Side-chain changes in a minibinder against a cupin domain protein

The starting design is a helical minibinder of 93 residues, set against strands and loops of a cupin type-1 domain-containing protein from Actinomycetes. All structures and binding effects described here are inferred by computation, and none has been measured.

Target sequence, possibly one domain of the protein: MASQQHNGSLYTGQEGILPPEGVYRDARGEIINLPPFPTVGVLVINSRRTAVRGNHWHANESHLMYVASGRMLYIEEDENGELFTLEMGSQDAVVSPRGRAHCTVFLEDSVIVVLSDADRTGRRYEDEVVRVPPLNERLDLSRYGLGR

Starting binder sequence: MSEEERIRRRAERLRERLTEEEREKIRRLARSGGREDREGFLAFARRAVAILETESAAETMAALFSSGLFRPASPLAAWRIVEEAAEERRRAR

Structure prediction before any mutation:
């Protein structure tokens, strides 16, 4: 079985939802320290409820996906071809390892911050992304109001 | 034509052009991503790239996944071999 060390030693070795490294609050608001991740690129993704993203794996990069607001279902296929899912809300994060097919299904309008560990200088994103048959279609999501 | 339809058509071309023996062999080879028989998988990758007339490892891999012939435990090991075949084709053109 693939170990919990998918992306090196910086992680706790804990699979699944990662809590923030720290949350610091005062009268002005809060500062949220994300789990440590070797980062060379950052994306902010705004998605509406019912959107589906992913259904692919990456040849050369892993991502830490952090839910800044909203709620999503993260779906990943393991080495045996079985799906596992995580229902994620604000302040939750997950590491999506290179080579692992995954998708996100947004249960609310959401803002996701994605940290990428790969330098794409001289390479095209689409040349290193492998699309797969939709993982979300292999699950019954009707209890979320998302058919299938 | 949508990207999903292009992938599906490529997957169909693979299924049609590969012999039944080749299809069975790739199901076995794909489980290891070529680790157990690198030269066998590379030979298959070269054939797949040629059938699809592509220089893209990503297109070849997507078609393989869509074809139902390909569910590797190590997609990254398979990727390296398919990328080698695609690169060979790029250099030959």
């Amino acid at each position: 079985m693939a170990s919990q060390q998918h992306n090196g030693s910086l992680y706790t070795g804990q699979e699944g939802i990662l809590p923030p490294e720290g949350v610091y609050r005062d009268a002005r608001g809060e500062i949220i320290n994300l789990p440590p991740f070797p980062t060379v690129g950052v994306l902010v993704i705004n998605s509406r409820r019912t959107a589906v993203r992913g259904n692919h794996w990456h040849a050369n990069e892993s991502h830490l996906m952090y839910v800044a607001s909203g709620r999503m279902l993260y779906i990943e296929e393991d080495e045996n071809g079985e799906l596992f899912t995580l229902e994620m809300g604000s302040q939750d994060a997950v590491v999506s390892p290179r080579g692992r097919a995954h998708c996100t299904v947004f249960l609310e309008d959401s803002v996701i911050v994605v940290l990428s560990d790969a330098d794409r200088t001289g390479r095209r994103y689409e040349d290193e992304v492998v699309r797969v048959p939709p993982l979300n279609e292999r699950l019954d999501l009707s209890r979320y109001g998302l058919g299938r | 034509m949508s990207e999903e339809e292009r992938i599906r058509r490529r997957a169909e071309r693979l299924r049609e052009r590969l012999t039944e023996e080749e299809r069975e062999k790739i199901r076995r080879l794909a489980r290891s991503g070529g680790r157990e028989d690198r030269e066998g998988f590379l030979a298959f990758a070269r054939r797949a790239v040629a059938i699809l007339e592509t220089e893209s490892a990503a297109e070849t891999m997507a078609a393989l996944f869509s074809s139902g012939l390909f569910r590797p435990a190590s997609p990254l090991a398979a990727w390296r071999i398919v990328e080698e075949a695609a690169e060979e084709r790029r250099r030959a053109r």

Binder helices 4 and 5 supply most of the interface. On helix 4, Ala58 rests against target Asp127, while Met61 and Phe65 cover target Trp57 and Val130, with Phe65 also reaching target Val132. On helix 5, Pro75 and Trp79 meet the same target tryptophan, and Leu76 lies against target Ala59, Arg98 and Gly99. Binder Arg71, in a loop, forms a salt bridge with target Glu77, and Glu3 and Ile7 of helix 1 touch target Arg131.

1. Problem: What follows from mutating binder alanine 62 to serine, on helix 4? Solution: Predicted affinity rises sharply. Alanine only grazes target Val130 and Arg131, whereas serine forms a hydrogen bond to the backbone of Arg131. The hydroxyl probably satisfies a polar group on the target strand while adding very little bulk. This variant becomes the best design so far.

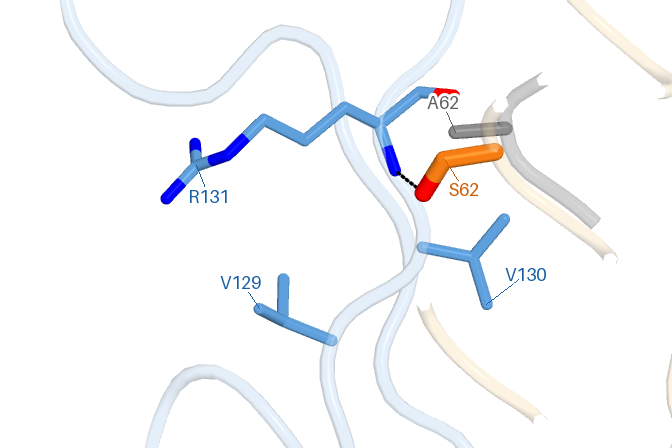
Alanine 62 to serine, with the old side chain gray, the new one orange, and target Val129, Val130 and Arg131 blue. Dashes in these pictures mark polar contacts in a single prediction; some don't hold up in repeat predictions, and the text doesn't count them.

2. Problem: How does changing binder tryptophan 79 to phenylalanine, on helix 5, affect the complex? Solution: Predicted affinity holds about level, and Trp79 stays. The smaller ring keeps contact with target Trp57, Ala59 and Val130 but loses Glu128. Meanwhile binder Leu76 reaches target Trp57, and binder Arg80 gains hydrogen bonds to target Asn60 and the Ala59 backbone, which may offset any loss.

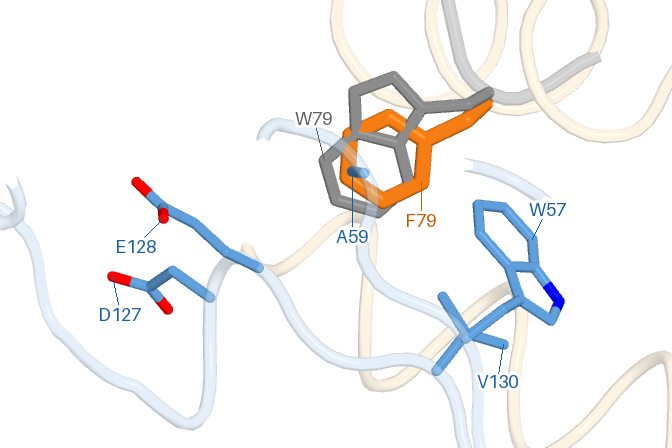
Tryptophan 79 to phenylalanine, with target Trp57, Ala59, Glu128 and Val130.

3. Problem: On binder helix 4, what is the effect of phenylalanine 65 to valine? Solution: The variant roughly ties in the prediction and is not kept. Valine still touches target Val132 but no longer reaches Trp57 or Val130. The contacts do not explain why giving up this hydrophobic surface costs so little.

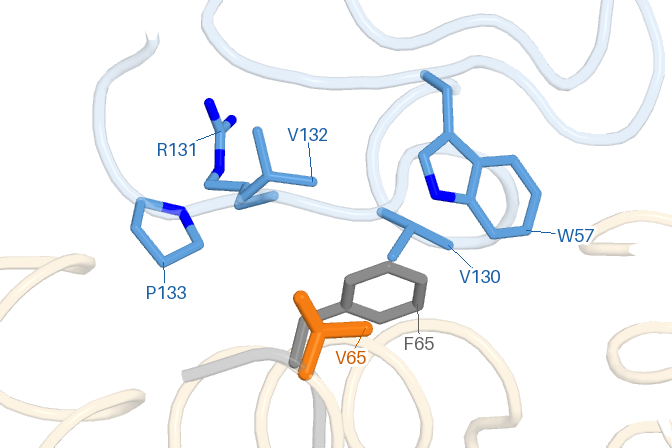
Phenylalanine 65 to valine, beside target Trp57, Val130 and Val132.

4. Problem: How does binder glutamate 3 to aspartate, on helix 1, fare? Solution: Predicted binding is essentially unchanged, so Glu3 remains. Glutamate lies against target Arg131, and the shorter aspartate forms a salt bridge with it. Water competes for charged groups, which may be why the pairing brings no clear benefit.

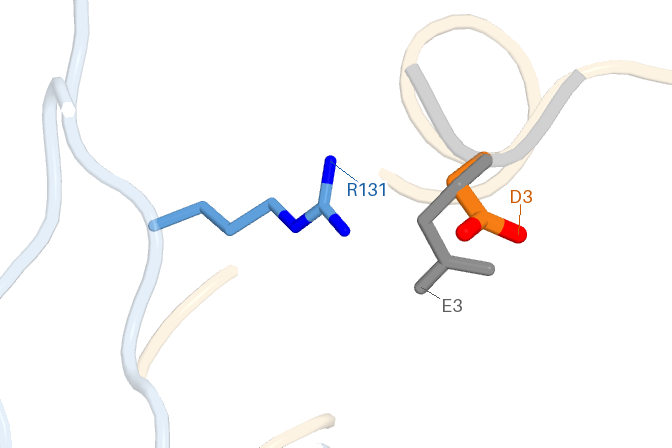
Glutamate 3 to aspartate, with target Arg131.

5. Problem: What happens on changing binder serine 62 to methionine? Solution: This is a far poorer predicted binder, and Ser62 is retained. Methionine lacks the hydroxyl that bonds to the backbone of target Arg131, and its length may crowd the strand. The variant cannot be placed reliably on the target, so its new contacts are unknown.

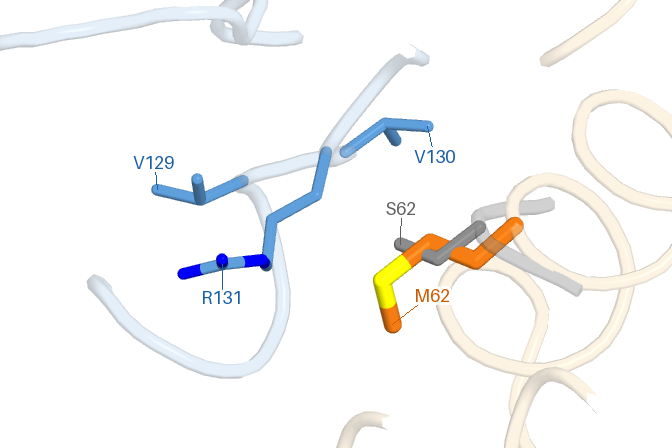
Serine 62 to methionine, near target Val129, Val130 and Arg131.

6. Problem: Where does binder glutamate 3 to serine leave the design? Solution: It comes out about even in the prediction and is set aside. Serine only brushes target Arg131, where glutamate makes fuller contact. Removing both charge and reach has so little effect that this position probably contributes little.

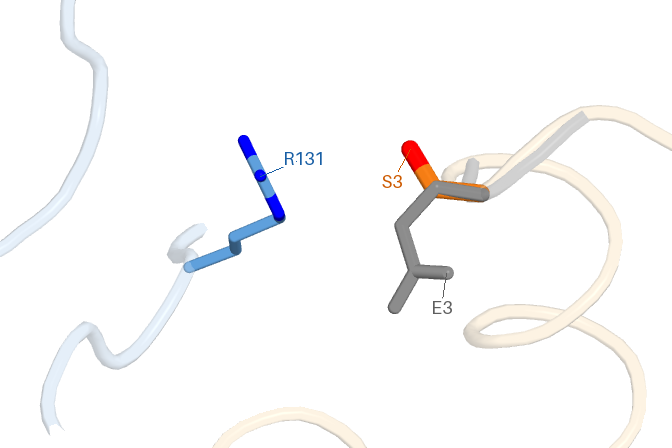
Glutamate 3 to serine, beside target Arg131.

7. Problem: What does mutating serine 66 to tyrosine on binder helix 4 do? Solution: The modelled interface improves. Serine scarcely reaches target Pro133, but tyrosine lies along Arg131, Val132 and Pro133 and hydrogen-bonds to the Val132 backbone. The ring appears to cover unused surface where the target strand runs into a loop. Tyr66 is carried forward with Ser62.

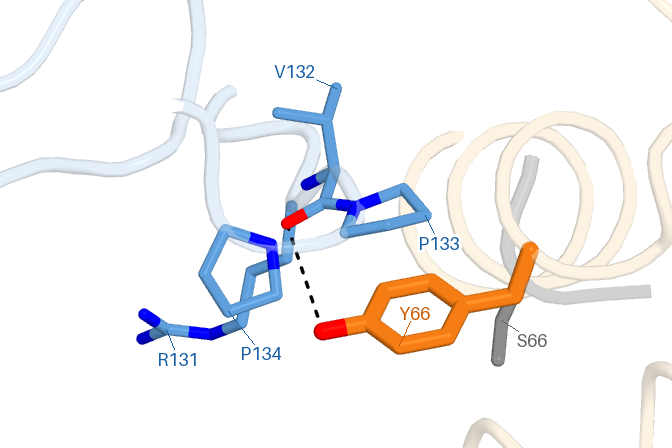
Serine 66 to tyrosine, with target Arg131, Val132, Pro133 and Pro134.

8. Problem: How does the complex respond to binder methionine 61 to arginine, on helix 4? Solution: The mutation is predicted to destabilize the complex severely, so Met61 stays. Methionine nestles against target Trp57 and Val130, while the arginine variant yields no trustworthy binding arrangement. A likely cause is the cost of burying a charge against these largely nonpolar side chains.

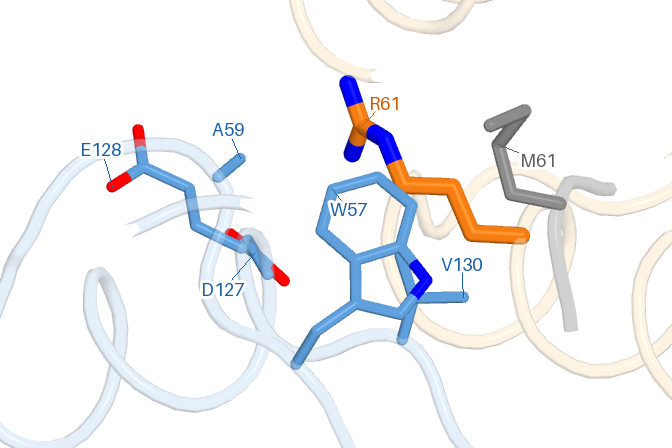
Methionine 61 to arginine, laid onto the earlier design's pose, with target Trp57, Ala59 and Val130.

9. Problem: What comes of changing binder alanine 58 to isoleucine, also on helix 4? Solution: Predicted affinity falls steeply, and the mutation is dropped. Isoleucine keeps alanine's contact with target Asp127 and adds Glu128, which binder Trp79 stops touching. Binder Arg71 also gains a hydrogen bond to the backbone of target Glu79. Despite the added contacts, the branched side chain may disturb how the helix sits.

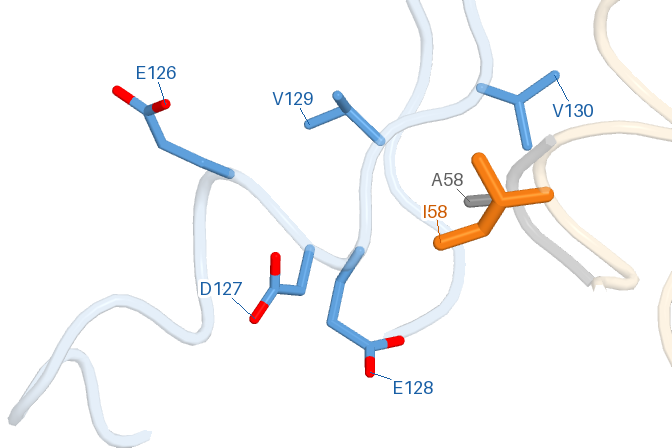
Alanine 58 to isoleucine, beside target Asp127, Glu128 and Val129.

10. Problem: And what of binder alanine 58 to leucine? Solution: It too comes out far behind in the prediction, leaving Ala58 in place. Leucine trades target Asp127 for Glu128 and Val129, and binder Trp79 again loses target Glu128. Since differently branched side chains fare alike, size is the likelier difficulty.

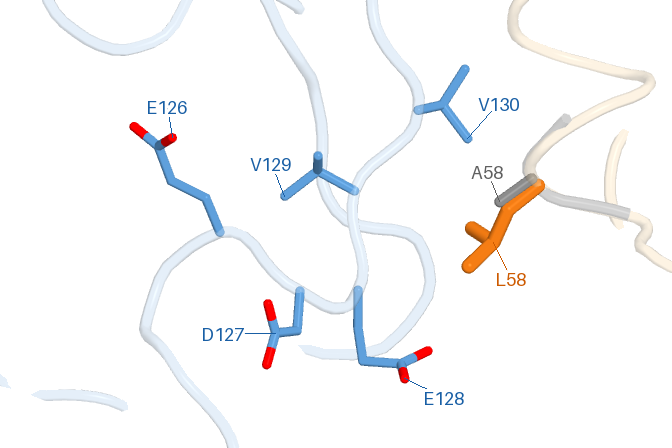
Alanine 58 to leucine, with target Asp127, Glu128 and Val129.

11. Problem: What is the result of binder tyrosine 66 to phenylalanine? Solution: Predicted affinity hardly moves, and Tyr66 is kept. Phenylalanine covers target Arg131, Val132 and Pro133 as tyrosine does, without the hydrogen bond to the Val132 backbone. Because this variant removes only the hydroxyl, it suggests that the ring supplies most of the benefit here.

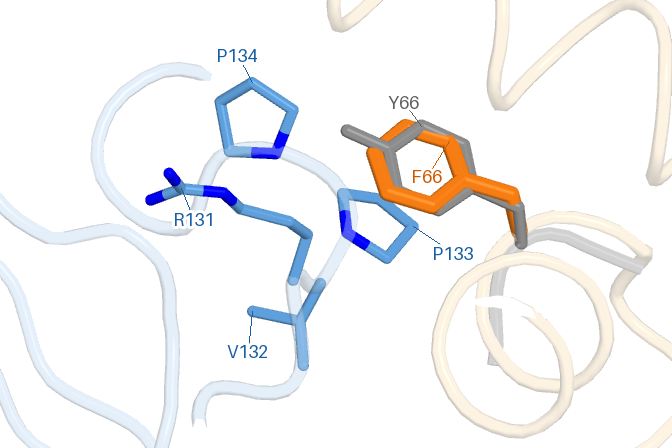
Tyrosine 66 to phenylalanine, near target Arg131, Val132 and Pro133.

12. Problem: How does binder tryptophan 79 to arginine compare with the best design so far? Solution: The modelled interface deteriorates, so Trp79 remains. Arginine still touches target Trp57, Ala59 and Val130, and replaces packing against Glu128 with hydrogen bonds to the Asp127 and Glu128 backbone. Given that phenylalanine is tolerated, these bonds seem not to repay the exchange of an aromatic ring for a charge.

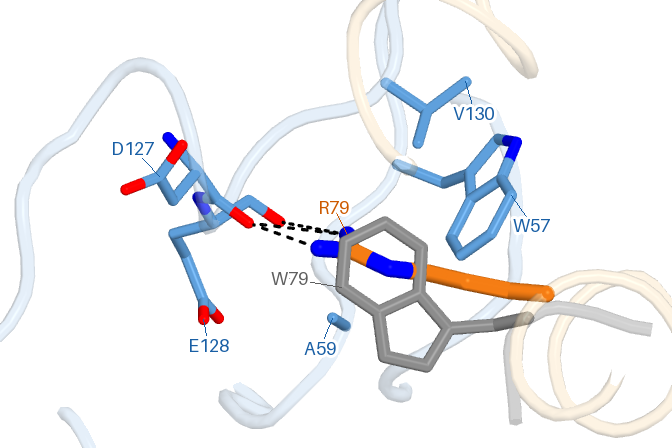
Tryptophan 79 to arginine, with target Trp57, Ala59, Asp127, Glu128 and Val130.

13. Problem: On binder helix 1, what follows from isoleucine 7 to arginine? Solution: The variant is about as good a predicted binder, and Ile7 stays. Both side chains rest against target Arg131, although arginine brings a like charge close to it. Flexibility and screening by water may soften the repulsion.

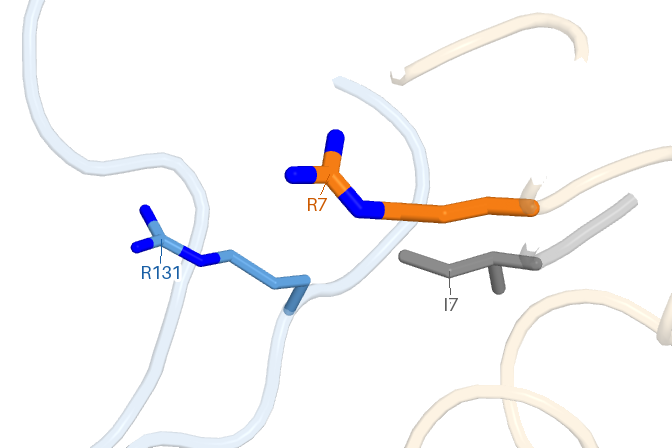
Isoleucine 7 to arginine, beside target Arg131.

14. Problem: What is the effect of binder phenylalanine 65 to tyrosine? Solution: This variant comes out ahead in the prediction. The ring keeps its contacts with target Trp57, Val130 and Val132, and the residue now also hydrogen-bonds to Trp57. As valine and phenylalanine perform alike here, the new bond is a more plausible source of the gain than bulk. Tyr65 joins Ser62 and Tyr66 in the best design so far.

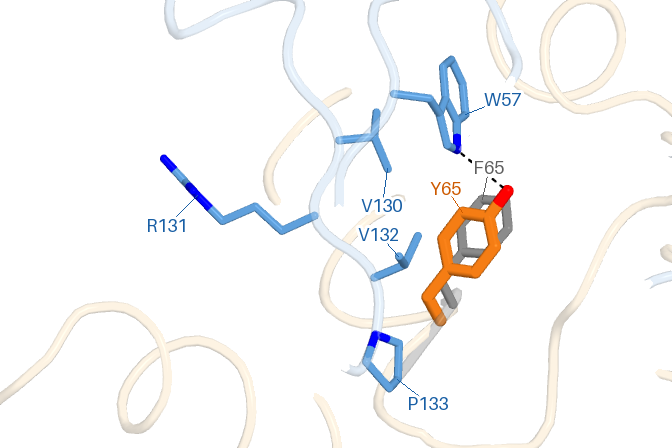
Phenylalanine 65 to tyrosine, with target Trp57, Val130 and Val132.

15. Problem: With Tyr65 and Tyr66 now in the binder, how does serine 62 to methionine fare? Solution: Predicted affinity again falls by a wide margin, and Ser62 stays. In this design, serine both touches target Arg131 and bonds to its backbone. Methionine lies against target Val130 and Arg131 but forfeits that bond, and binder Tyr66 loses its contact with Arg131. The longer side chain apparently unsettles its neighbour as well.

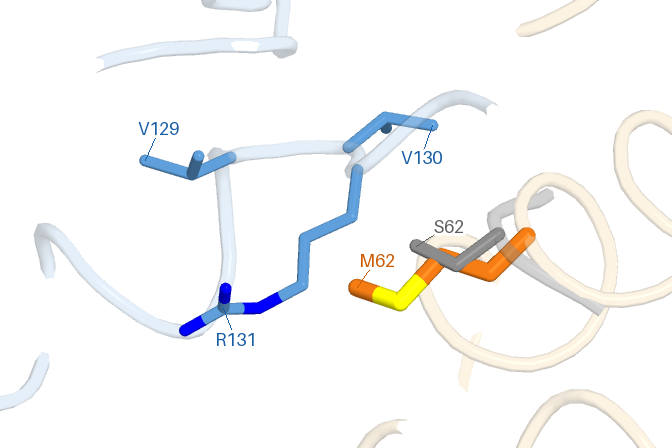
Serine 62 to methionine, beside target Val129, Val130 and Arg131.

16. Problem: What happens with binder alanine 58 to arginine? Solution: The result is a much poorer predicted binder and is discarded. Arginine keeps contact with target Asp127, adds Val129 and hydrogen-bonds to the Glu126 backbone. Target Arg131 gains contact with binder Glu3 but loses binder Tyr66. Together with isoleucine and leucine, this points to a site with little room, whether the side chain is charged or nonpolar.

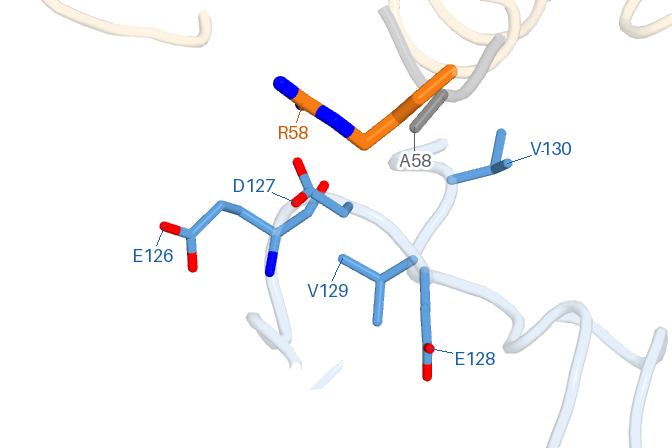
Alanine 58 to arginine, with target Glu126, Asp127 and Val129.

17. Problem: What does the charge reversal of binder glutamate 3 to lysine do? Solution: The modelled interface is about as good as before, and Glu3 is retained. Glutamate only skims target Arg131 in this design. Lysine lies against that residue, bringing like charges together, and forms a salt bridge with target Glu126. These effects may cancel, though the aspartate and serine variants suggest that the position simply matters little.

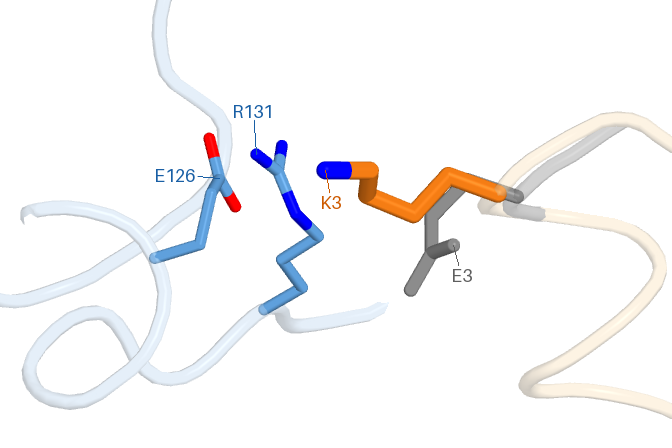
Glutamate 3 to lysine, near target Glu126 and Arg131.

The best design overall combines alanine 62 to serine, phenylalanine 65 to tyrosine and serine 66 to tyrosine. It comes out far ahead of the starting design in the prediction, and its interface is modelled with confidence.

Final binder sequence: MSEEERIRRRAERLRERLTEEEREKIRRLARSGGREDREGFLAFARRAVAILETESAAETMSALYYSGLFRPASPLAAWRIVEEAAEERRRAR

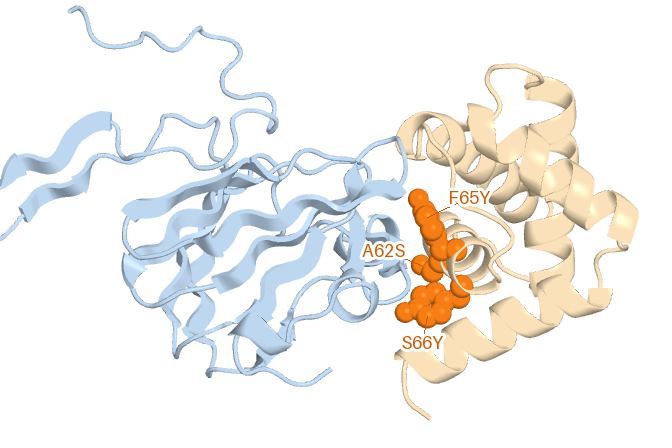
The whole final complex, with the target pale blue, the binder pale orange and the side chains that differ from the start as orange spheres.

Against this target, the predictions favor a binder whose helix 4 fits closely along target Asp127 to Pro133, with nonpolar and aromatic side chains gathered around target Trp57 and Val130. The close fit calls for small residues: alanine at binder position 58, and serine at 62, where it bonds to the backbone of target Arg131. Methionine suits binder position 61, and tyrosine at 65 is preferred, probably for its hydrogen bond to target Trp57.

Aromatic rings are also favored at binder position 66, where tyrosine or phenylalanine covers target Arg131 to Pro133, and at 79, where tryptophan or phenylalanine serves. Binder Arg71, Pro75 and Leu76 complete the modelled interface, although no variant tests them, and positions 3 and 7 tolerate the mutations tried.

The changes to avoid, according to the predictions, are bulky side chains at binder positions 58 and 62 and arginine at 61 or 79. Extra contacts or hydrogen bonds do not appear to compensate for a side chain that is too large for its site or that brings a charge onto the target's hydrophobic patch.